User: A tryptophan sits in a loop of the bacterial transcriptional regulator KdpE, near a helical stretch rich in arginine. What does that surface want from a nanobody?

The target sequence is: MGDTAAPFALGDLVIDYAQRRVEIADQPVHLTPIEYEMLRVLSLNGGRPLTHEQLLRRVWRVTHSGDPQVVRTHMRRLRRKLGDDADSPRYIFTEPRVGYRMPEAEVVD

The starting nanobody is: QVQLVESGGGLVQAGGSLRLSCAASGSISSIDSMGWYRQAPGKQRDFLAVIDSDGDADYADSVKGRFTISRDNAKNTAYLQMNSLKVEDTAVYYCAAAVDLGGISTYWGQGTQVTVSS

Folding the sequences together gives this model.
Amino acid sequence: MGDTAAPFALGDLVIDYAQRRVEIADQPVHLTPIEYEMLRVLSLNGGRPLTHEQLLRRVWRVTHSGDPQVVRTHMRRLRRKLGDDADSPRYIFTEPRVGYRMPEAEVVD
Amino acid sequence: QVQLVESGGGLVQAGGSLRLSCAASGSISSIDSMGWYRQAPGKQRDFLAVIDSDGDADYADSVKGRFTISRDNAKNTAYLQMNSLKVEDTAVYYCAAAVDLGGISTYWGQGTQVTVSS
């Protein structure tokens, strides 16, 4: 169902869900399957924080026994590939003791 | 159906070196990434290093310059070369692998003890 959603746009970031393509400033970004799925889940839930447990369930398909450090490891890799900075984020914000959030997509005229 | 086995831990004097290995076996079609973590008594498990299938590596700031991760894709094995070891590096060291088995799953080893004496 995410593959039929309209493209996501936020600043320089564009996600084409139909083609599973990601661009920063019109340049393709190569993401692993985990990194792409994490970005897809966050972006489709823009404006809403997702907990480590929610990301484990949705991305890694584990029930309740997954190690939240797995999420942190892959989030750091995803941020690096997007050119994002955890201390001064543009795309992915850390919500302390909750999880991670992306802003809502920008309105495209 | 995937097992990770760490080896190479032990006792070493401060300033010394150790090389850890993590071999993955079982039903493996591809490994997306492999990583190393550690946990000291009473502390959370800390990230150390990760390496993807293309050989791109990332490190925690606390070990950058001292630790080097590498992998041998043909053997499904990751290595952690640990140099200039400090007493603070004493911990149980864990390997993790993200494996694609019709969905991405993360597997953990049982850990290997590293003890650094002064």

Model: Each mutant is compared with the baseline, the best design so far. The structures and binding outcomes are all predictions, with no affinity measurements behind them. Numbering runs sequentially along each chain, without an antibody scheme. The starting nanobody has no reliably modelled pose, so its contacts are unknown.

User: In what direction, if any, would S33E/D58K/Y59F, in CDR1 and CDR2, move binding?

Model: Downward, by prediction. The pose stays uncertain, and the effects of the added charge, reversed charge and lost hydroxyl can't be separated.

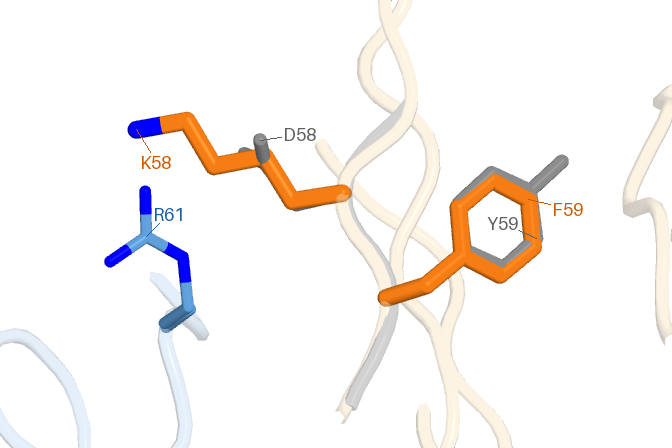
D58K/Y59F near target Arg61, with the old binder laid onto the new pose; old side chains are gray, new ones orange and target residues blue. Here and below, any dashes link polar atoms that lie close in one sampled model; the description keeps to bonds found in a majority of the models.

User: Suppose D32I were introduced into CDR1. What would happen?

Model: Predicted binding weakens. A branched hydrocarbon replaces an acid, but no dependable pose shows why that matters.

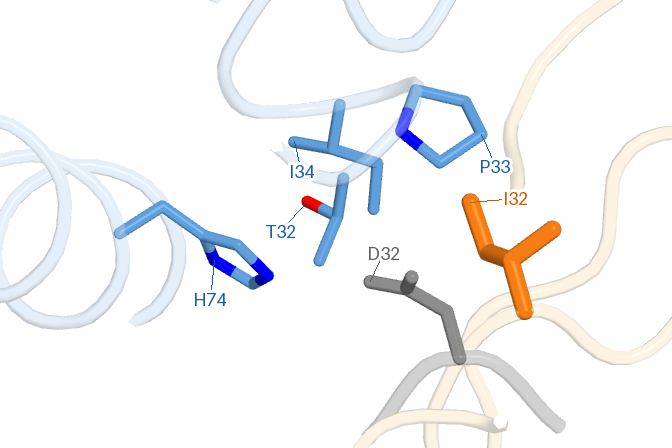
D32I with target Thr32, Pro33, Ile34 and His74.

User: If we make S105R in CDR3, do we lose affinity?

Model: Yes, computed affinity falls. The pose is unresolved, though added positive charge may suit an arginine-rich surface poorly.

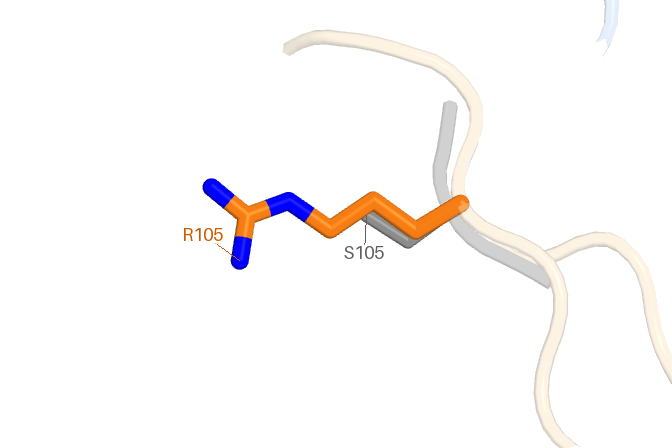
S105R, with the old binder laid onto the new pose and no target residue close enough to draw.

User: Does D32Y weaken or strengthen binding?

Model: It weakens predicted binding, again without a trustworthy pose. An aromatic ring serves no better than the starting aspartate.

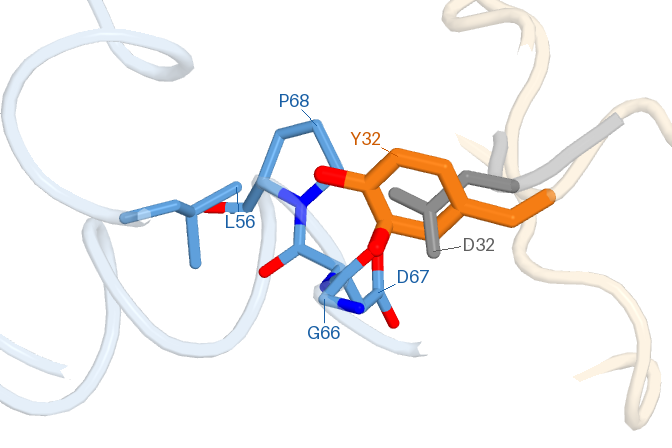
D32Y near target Leu56, Gly66, Asp67 and Pro68, with the old binder laid onto the new pose.

User: Should I expect D58I in CDR2 to leave binding intact, or change it?

Model: Expect a change for the worse. Losing an acid could matter against a basic surface, but the placement is too uncertain to say.

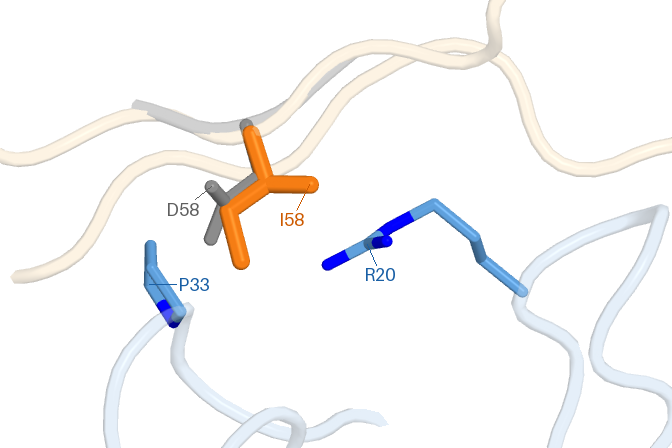
D58I near target Arg20 and Pro33, with the old binder laid onto the new pose.

User: Does D32Q/D58E/T106Y, which touches every CDR, loosen or tighten the grip?

Model: The modelled grip loosens. No clear pose emerges, and no single mutation can be blamed.

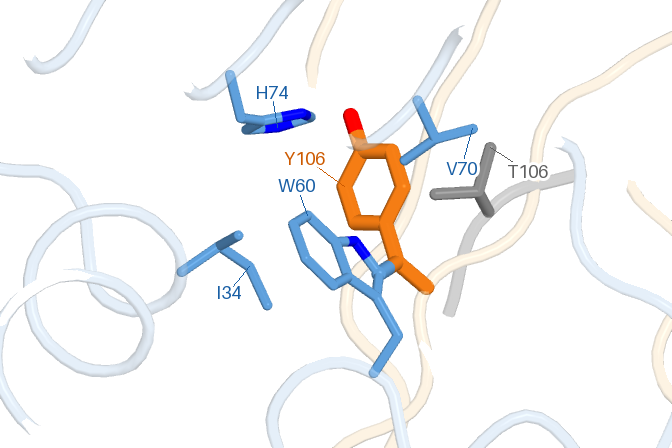
T106Y with target Ile34, Trp60, Val70 and His74.

User: Which way would S105L move binding?

Model: Predicted binding stays put, and the pose remains unsettled. The starting design is still the baseline.

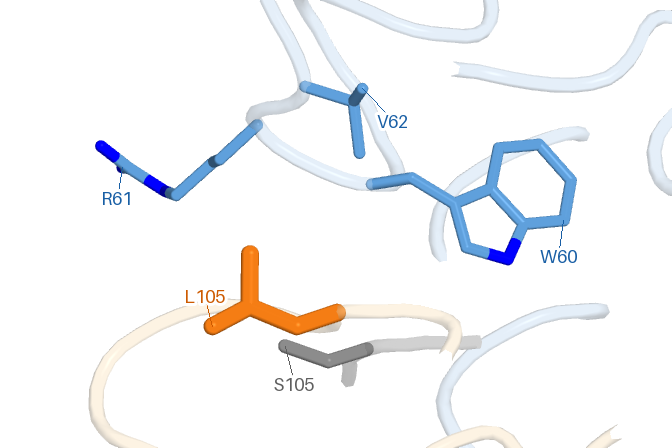
S105L with target Trp60, Arg61 and Val62.

User: Suppose we introduce D32N/D52N/T106W. What happens?

Model: Binding is expected to weaken. Acids become neutral amides and CDR3 gains bulk, but there are no reliable contacts to explain the result.

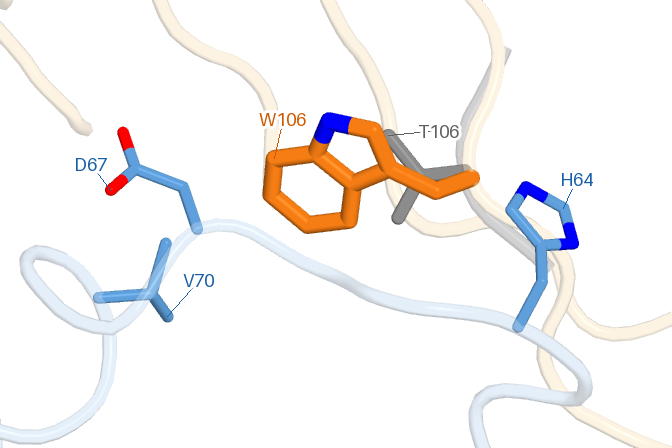
T106W near target His64, Asp67 and Val70, with the old binder laid onto the new pose.

User: If we make A98N/S105E/T106Y, all in CDR3, do we lose affinity?

Model: No, predicted affinity rises greatly, and this becomes the baseline. A well-defined pose appears. Binder Asn98 rests against target Ile34 and hydrogen-bonds to Trp60 and His74. Binder Tyr106 lies against target Trp60 and Val70 and hydrogen-bonds to the Asp67 backbone, while binder Glu105 only grazes Trp60 and Val62. Together they seem to anchor CDR3 around the tryptophan, though none can take the credit alone.

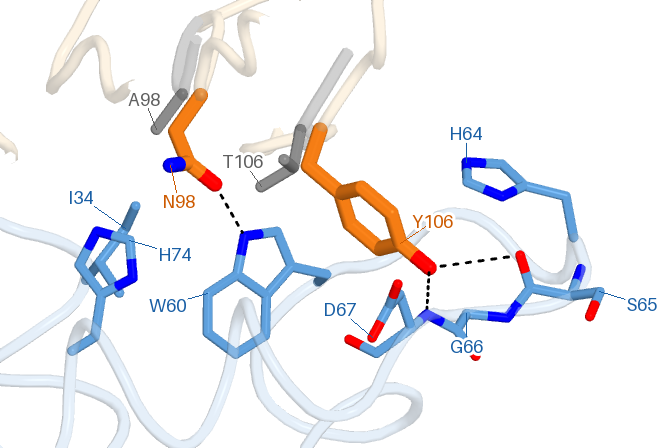
T106Y and A98N with target Ile34, Trp60, Asp67 and His74.

User: Binder Ser33 now hydrogen-bonds to target His74, Leu101 has no lasting contact, and Tyr106 sits as described. Does S33N/L101V/Y106T weaken or strengthen binding?

Model: It weakens predicted binding sharply, and the defined pose is lost. Removing the ring from beside target Trp60 and Val70 is a plausible cause, but the other mutations may contribute.

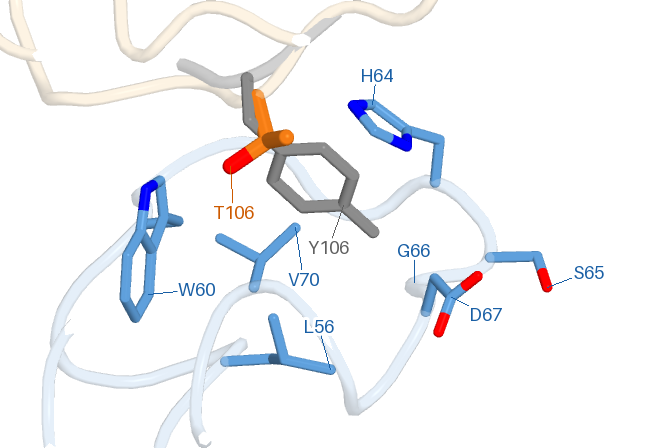
Y106T near target Trp60, Asp67 and Val70, with the mutant laid onto the earlier design's pose.

User: Should I expect Y106L alone, replacing that ring and its bond to target Asp67, to leave binding intact?

Model: Expect a change for the better, making this the baseline. Binder Leu106 nestles against target Thr63 and Val70 and forms a main-chain hydrogen bond with Val62. Binder Tyr107 now meets target His64, and Trp108 bonds to the Ser65 backbone, although binder Ser33 loses its bond to His74. The smaller hydrophobic side chain probably lets CDR3 lie closer along the target loop.

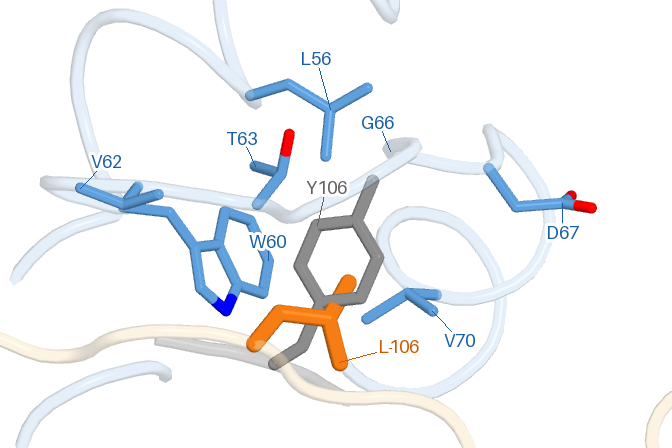
Y106L with target Trp60, Val62, Thr63 and Val70.

User: Binder Ser33 now just brushes target Ile34 and His74. Does S33T loosen or tighten the grip?

Model: The predicted grip tightens, and the mutation is carried forward. Binder Thr33 hydrogen-bonds to target His74, and binder Asp32 gains a bond to the Ile34 backbone. Threonine's methyl may help orient its hydroxyl. The gain comes despite binder Asp56 losing its salt bridge to Arg77 and Asn98 its bond to His74.

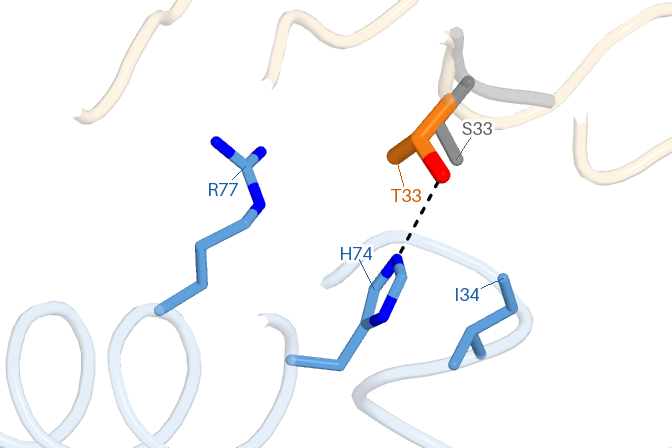
S33T with target Ile34, His74 and Arg77.

User: Binder Leu106 pairs with the target's Val62 backbone and touches Thr63 and Val70. In what direction would L106M move binding?

Model: Downward, in the prediction. Methionine contacts target Trp60, Gly66 and Val70 but gives up the backbone pairing, and binder Lys64 comes near the like-charged target Arg76. The longer, unbranched chain may seat the loop less well.

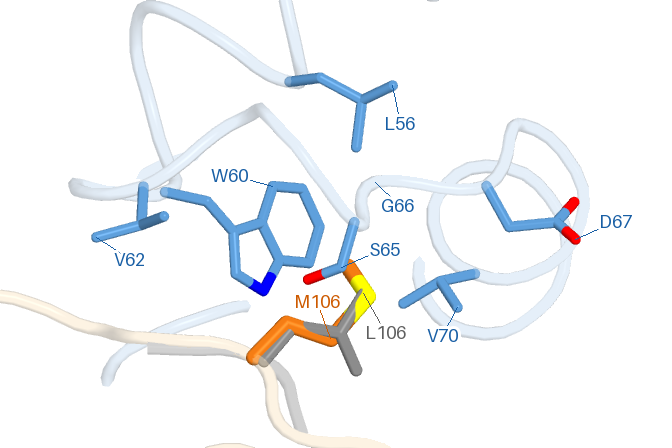
L106M with target Trp60, Val62, Gly66 and Val70.

User: Binder Asp52 in CDR2 lies against target Thr32 and Arg77, with salt bridges to Arg77 and Lys81. Suppose D52Y were introduced?

Model: Predicted binding drops steeply, and the pose becomes unreliable. Tyrosine can't form those salt bridges and probably crowds a spot suited to a small acid.

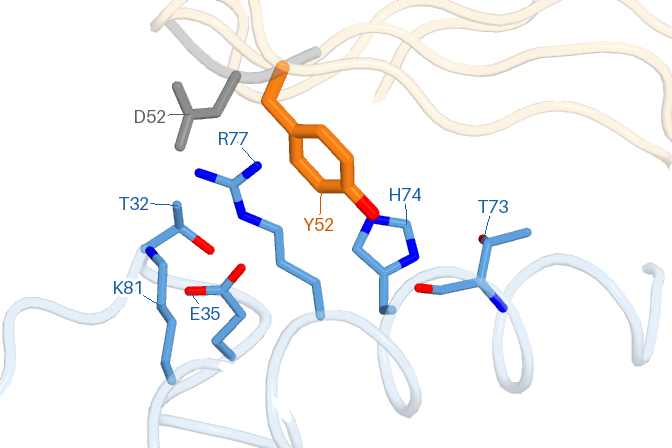
D52Y with target Thr32, His74, Arg77 and Lys81.

User: If we make L106W, replacing the leucine beside target Val62, Thr63 and Val70, do we lose affinity?

Model: Yes, computed affinity falls a long way. The pose shifts and Trp106 finds no stable contact. Binder Asp58 stops packing against target Arg77, Asn98 leaves Ile34, and Leu101 loses its backbone bond to Arg61. The indole seems too bulky for this fit.

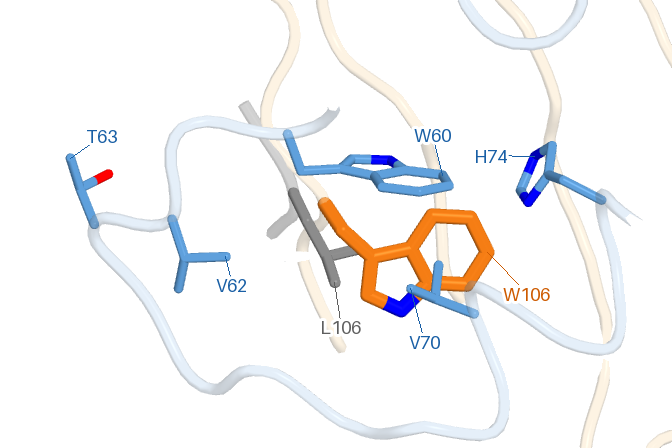
L106W with target Trp60, Val62, Thr63 and Val70.

User: Binder Asn98 touches target Ile34 and hydrogen-bonds to Trp60. Does N98Q weaken or strengthen binding?

Model: It weakens predicted binding severely. Glutamine keeps those contacts and also leans on Trp60, while binder Asp56 regains its Arg77 salt bridge. However, binder Thr33 trades its His74 hydrogen bond for simple contact, Asp52 stops packing against Arg77, and Ile104 leaves Trp60. The extra methylene may displace its neighbors, though the contacts only partly explain so large a loss.

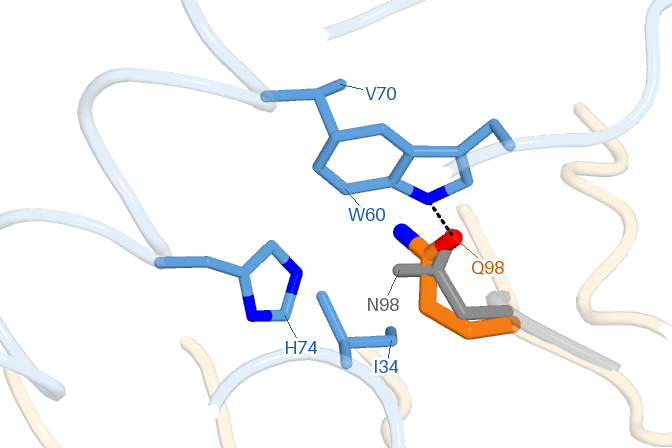
N98Q with target Ile34, Trp60, Val70 and His74.

User: Binder Tyr59 in CDR2 hydrogen-bonds through its backbone to target Arg76. Should I expect Y59S to leave binding intact?

Model: Yes, predicted binding is about the same, and the baseline stays. Serine keeps the bond, which apparently needs no ring.

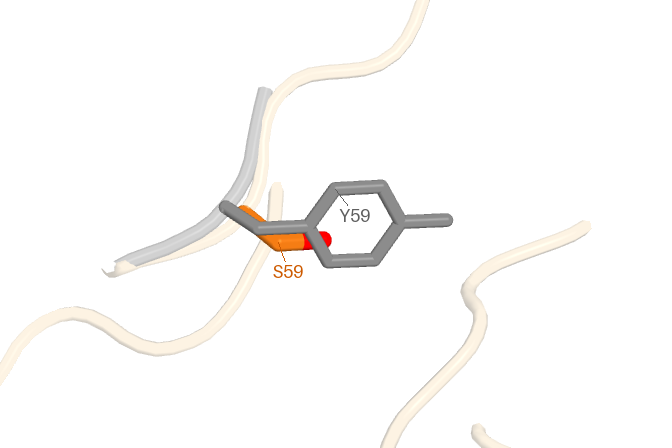
Y59S, with no target residue close enough to draw.

User: Binder Asp32 touches target Pro33 and Ile34 and bonds to the Ile34 backbone. Binder Asp56 has a backbone bond to Arg77 and a salt bridge to Arg80, and Leu101 a backbone bond to Arg61. Does D32N/D56E/L101E loosen or tighten the grip?

Model: The modelled grip loosens. Asn32 keeps the packing without the hydrogen bond, Glu56 keeps the backbone bond without the salt bridge, and Glu101 makes no steady contact. Binder Leu106 also lets go of target Val62 and Thr63, and Tyr107 of His64. Even conservative swaps may upset the geometry, but the blame can't be divided.

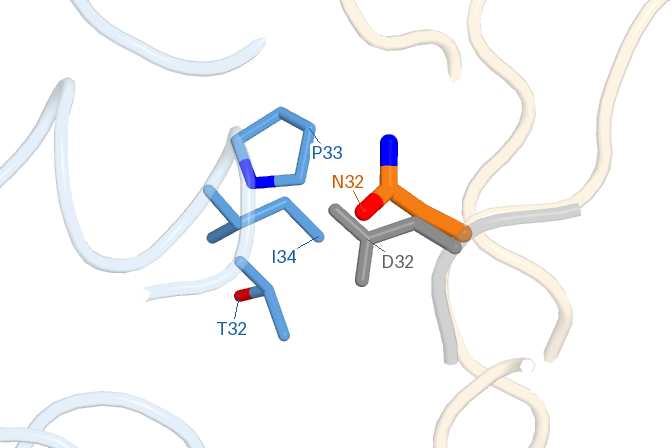
D32N with target Thr32, Pro33 and Ile34.

User: Which way would Y59F move binding, given binder Tyr59's backbone bond to target Arg76?

Model: Neither way; predicted binding holds steady, and the baseline is unchanged. Phenylalanine keeps the bond, as serine does, suggesting that the main chain does the work.

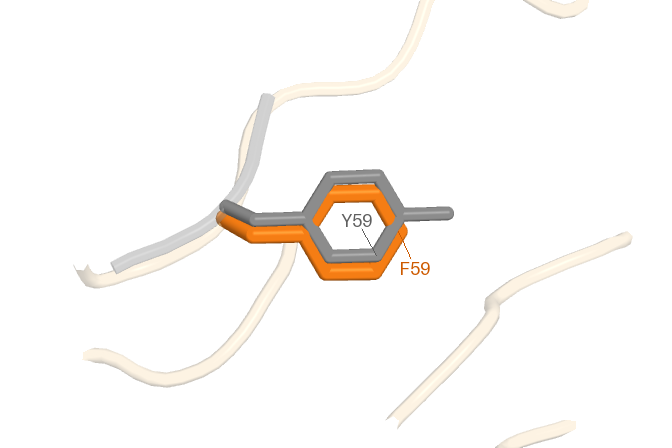
Y59F, with no target residue close enough to draw.

User: Which design is best overall?

Model: The one carrying S33T/A98N/S105E/T106L, which has a confidently modelled interface and far better predicted binding than the start.

Its sequence is: QVQLVESGGGLVQAGGSLRLSCAASGSISSIDTMGWYRQAPGKQRDFLAVIDSDGDADYADSVKGRFTISRDNAKNTAYLQMNSLKVEDTAVYYCAANVDLGGIELYWGQGTQVTVSS

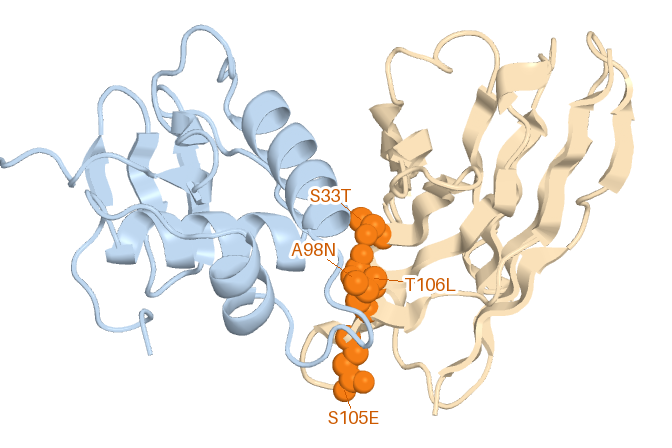
The whole final complex, with the target pale blue, the binder pale orange and side chains that differ from the start as orange spheres.

User: So what does this target want from a binder?

Model: The predictions favor short acids in CDR2 facing the basic helix. Binder Asp52 pairs with target Arg77 and Lys81, Asp56 with Arg80, and Asp58 with Arg77 and Arg80. In CDR1, they favor Thr33 bonding to target His74 and Asp32 bonding to the Ile34 backbone.

CDR3 follows the target's tryptophan loop. The predictions favor a short amide at 98 to bond with Trp60, and leucine at 106, against Thr63 and Val70, with its backbone paired to Val62. Binder Ile104 covers target Ile34 and Trp60, and Glu105 forms a salt bridge with Arg61.

The framework contributes too, though it goes untested: binder Tyr37, Phe47 and Trp108 lie against the target, and Arg45 pairs with target Asp67. Binder position 59 tolerates serine or phenylalanine.

The predictions argue against tyrosine in place of the acid at 52, a longer amide at 98, and methionine or especially tryptophan in place of leucine at 106.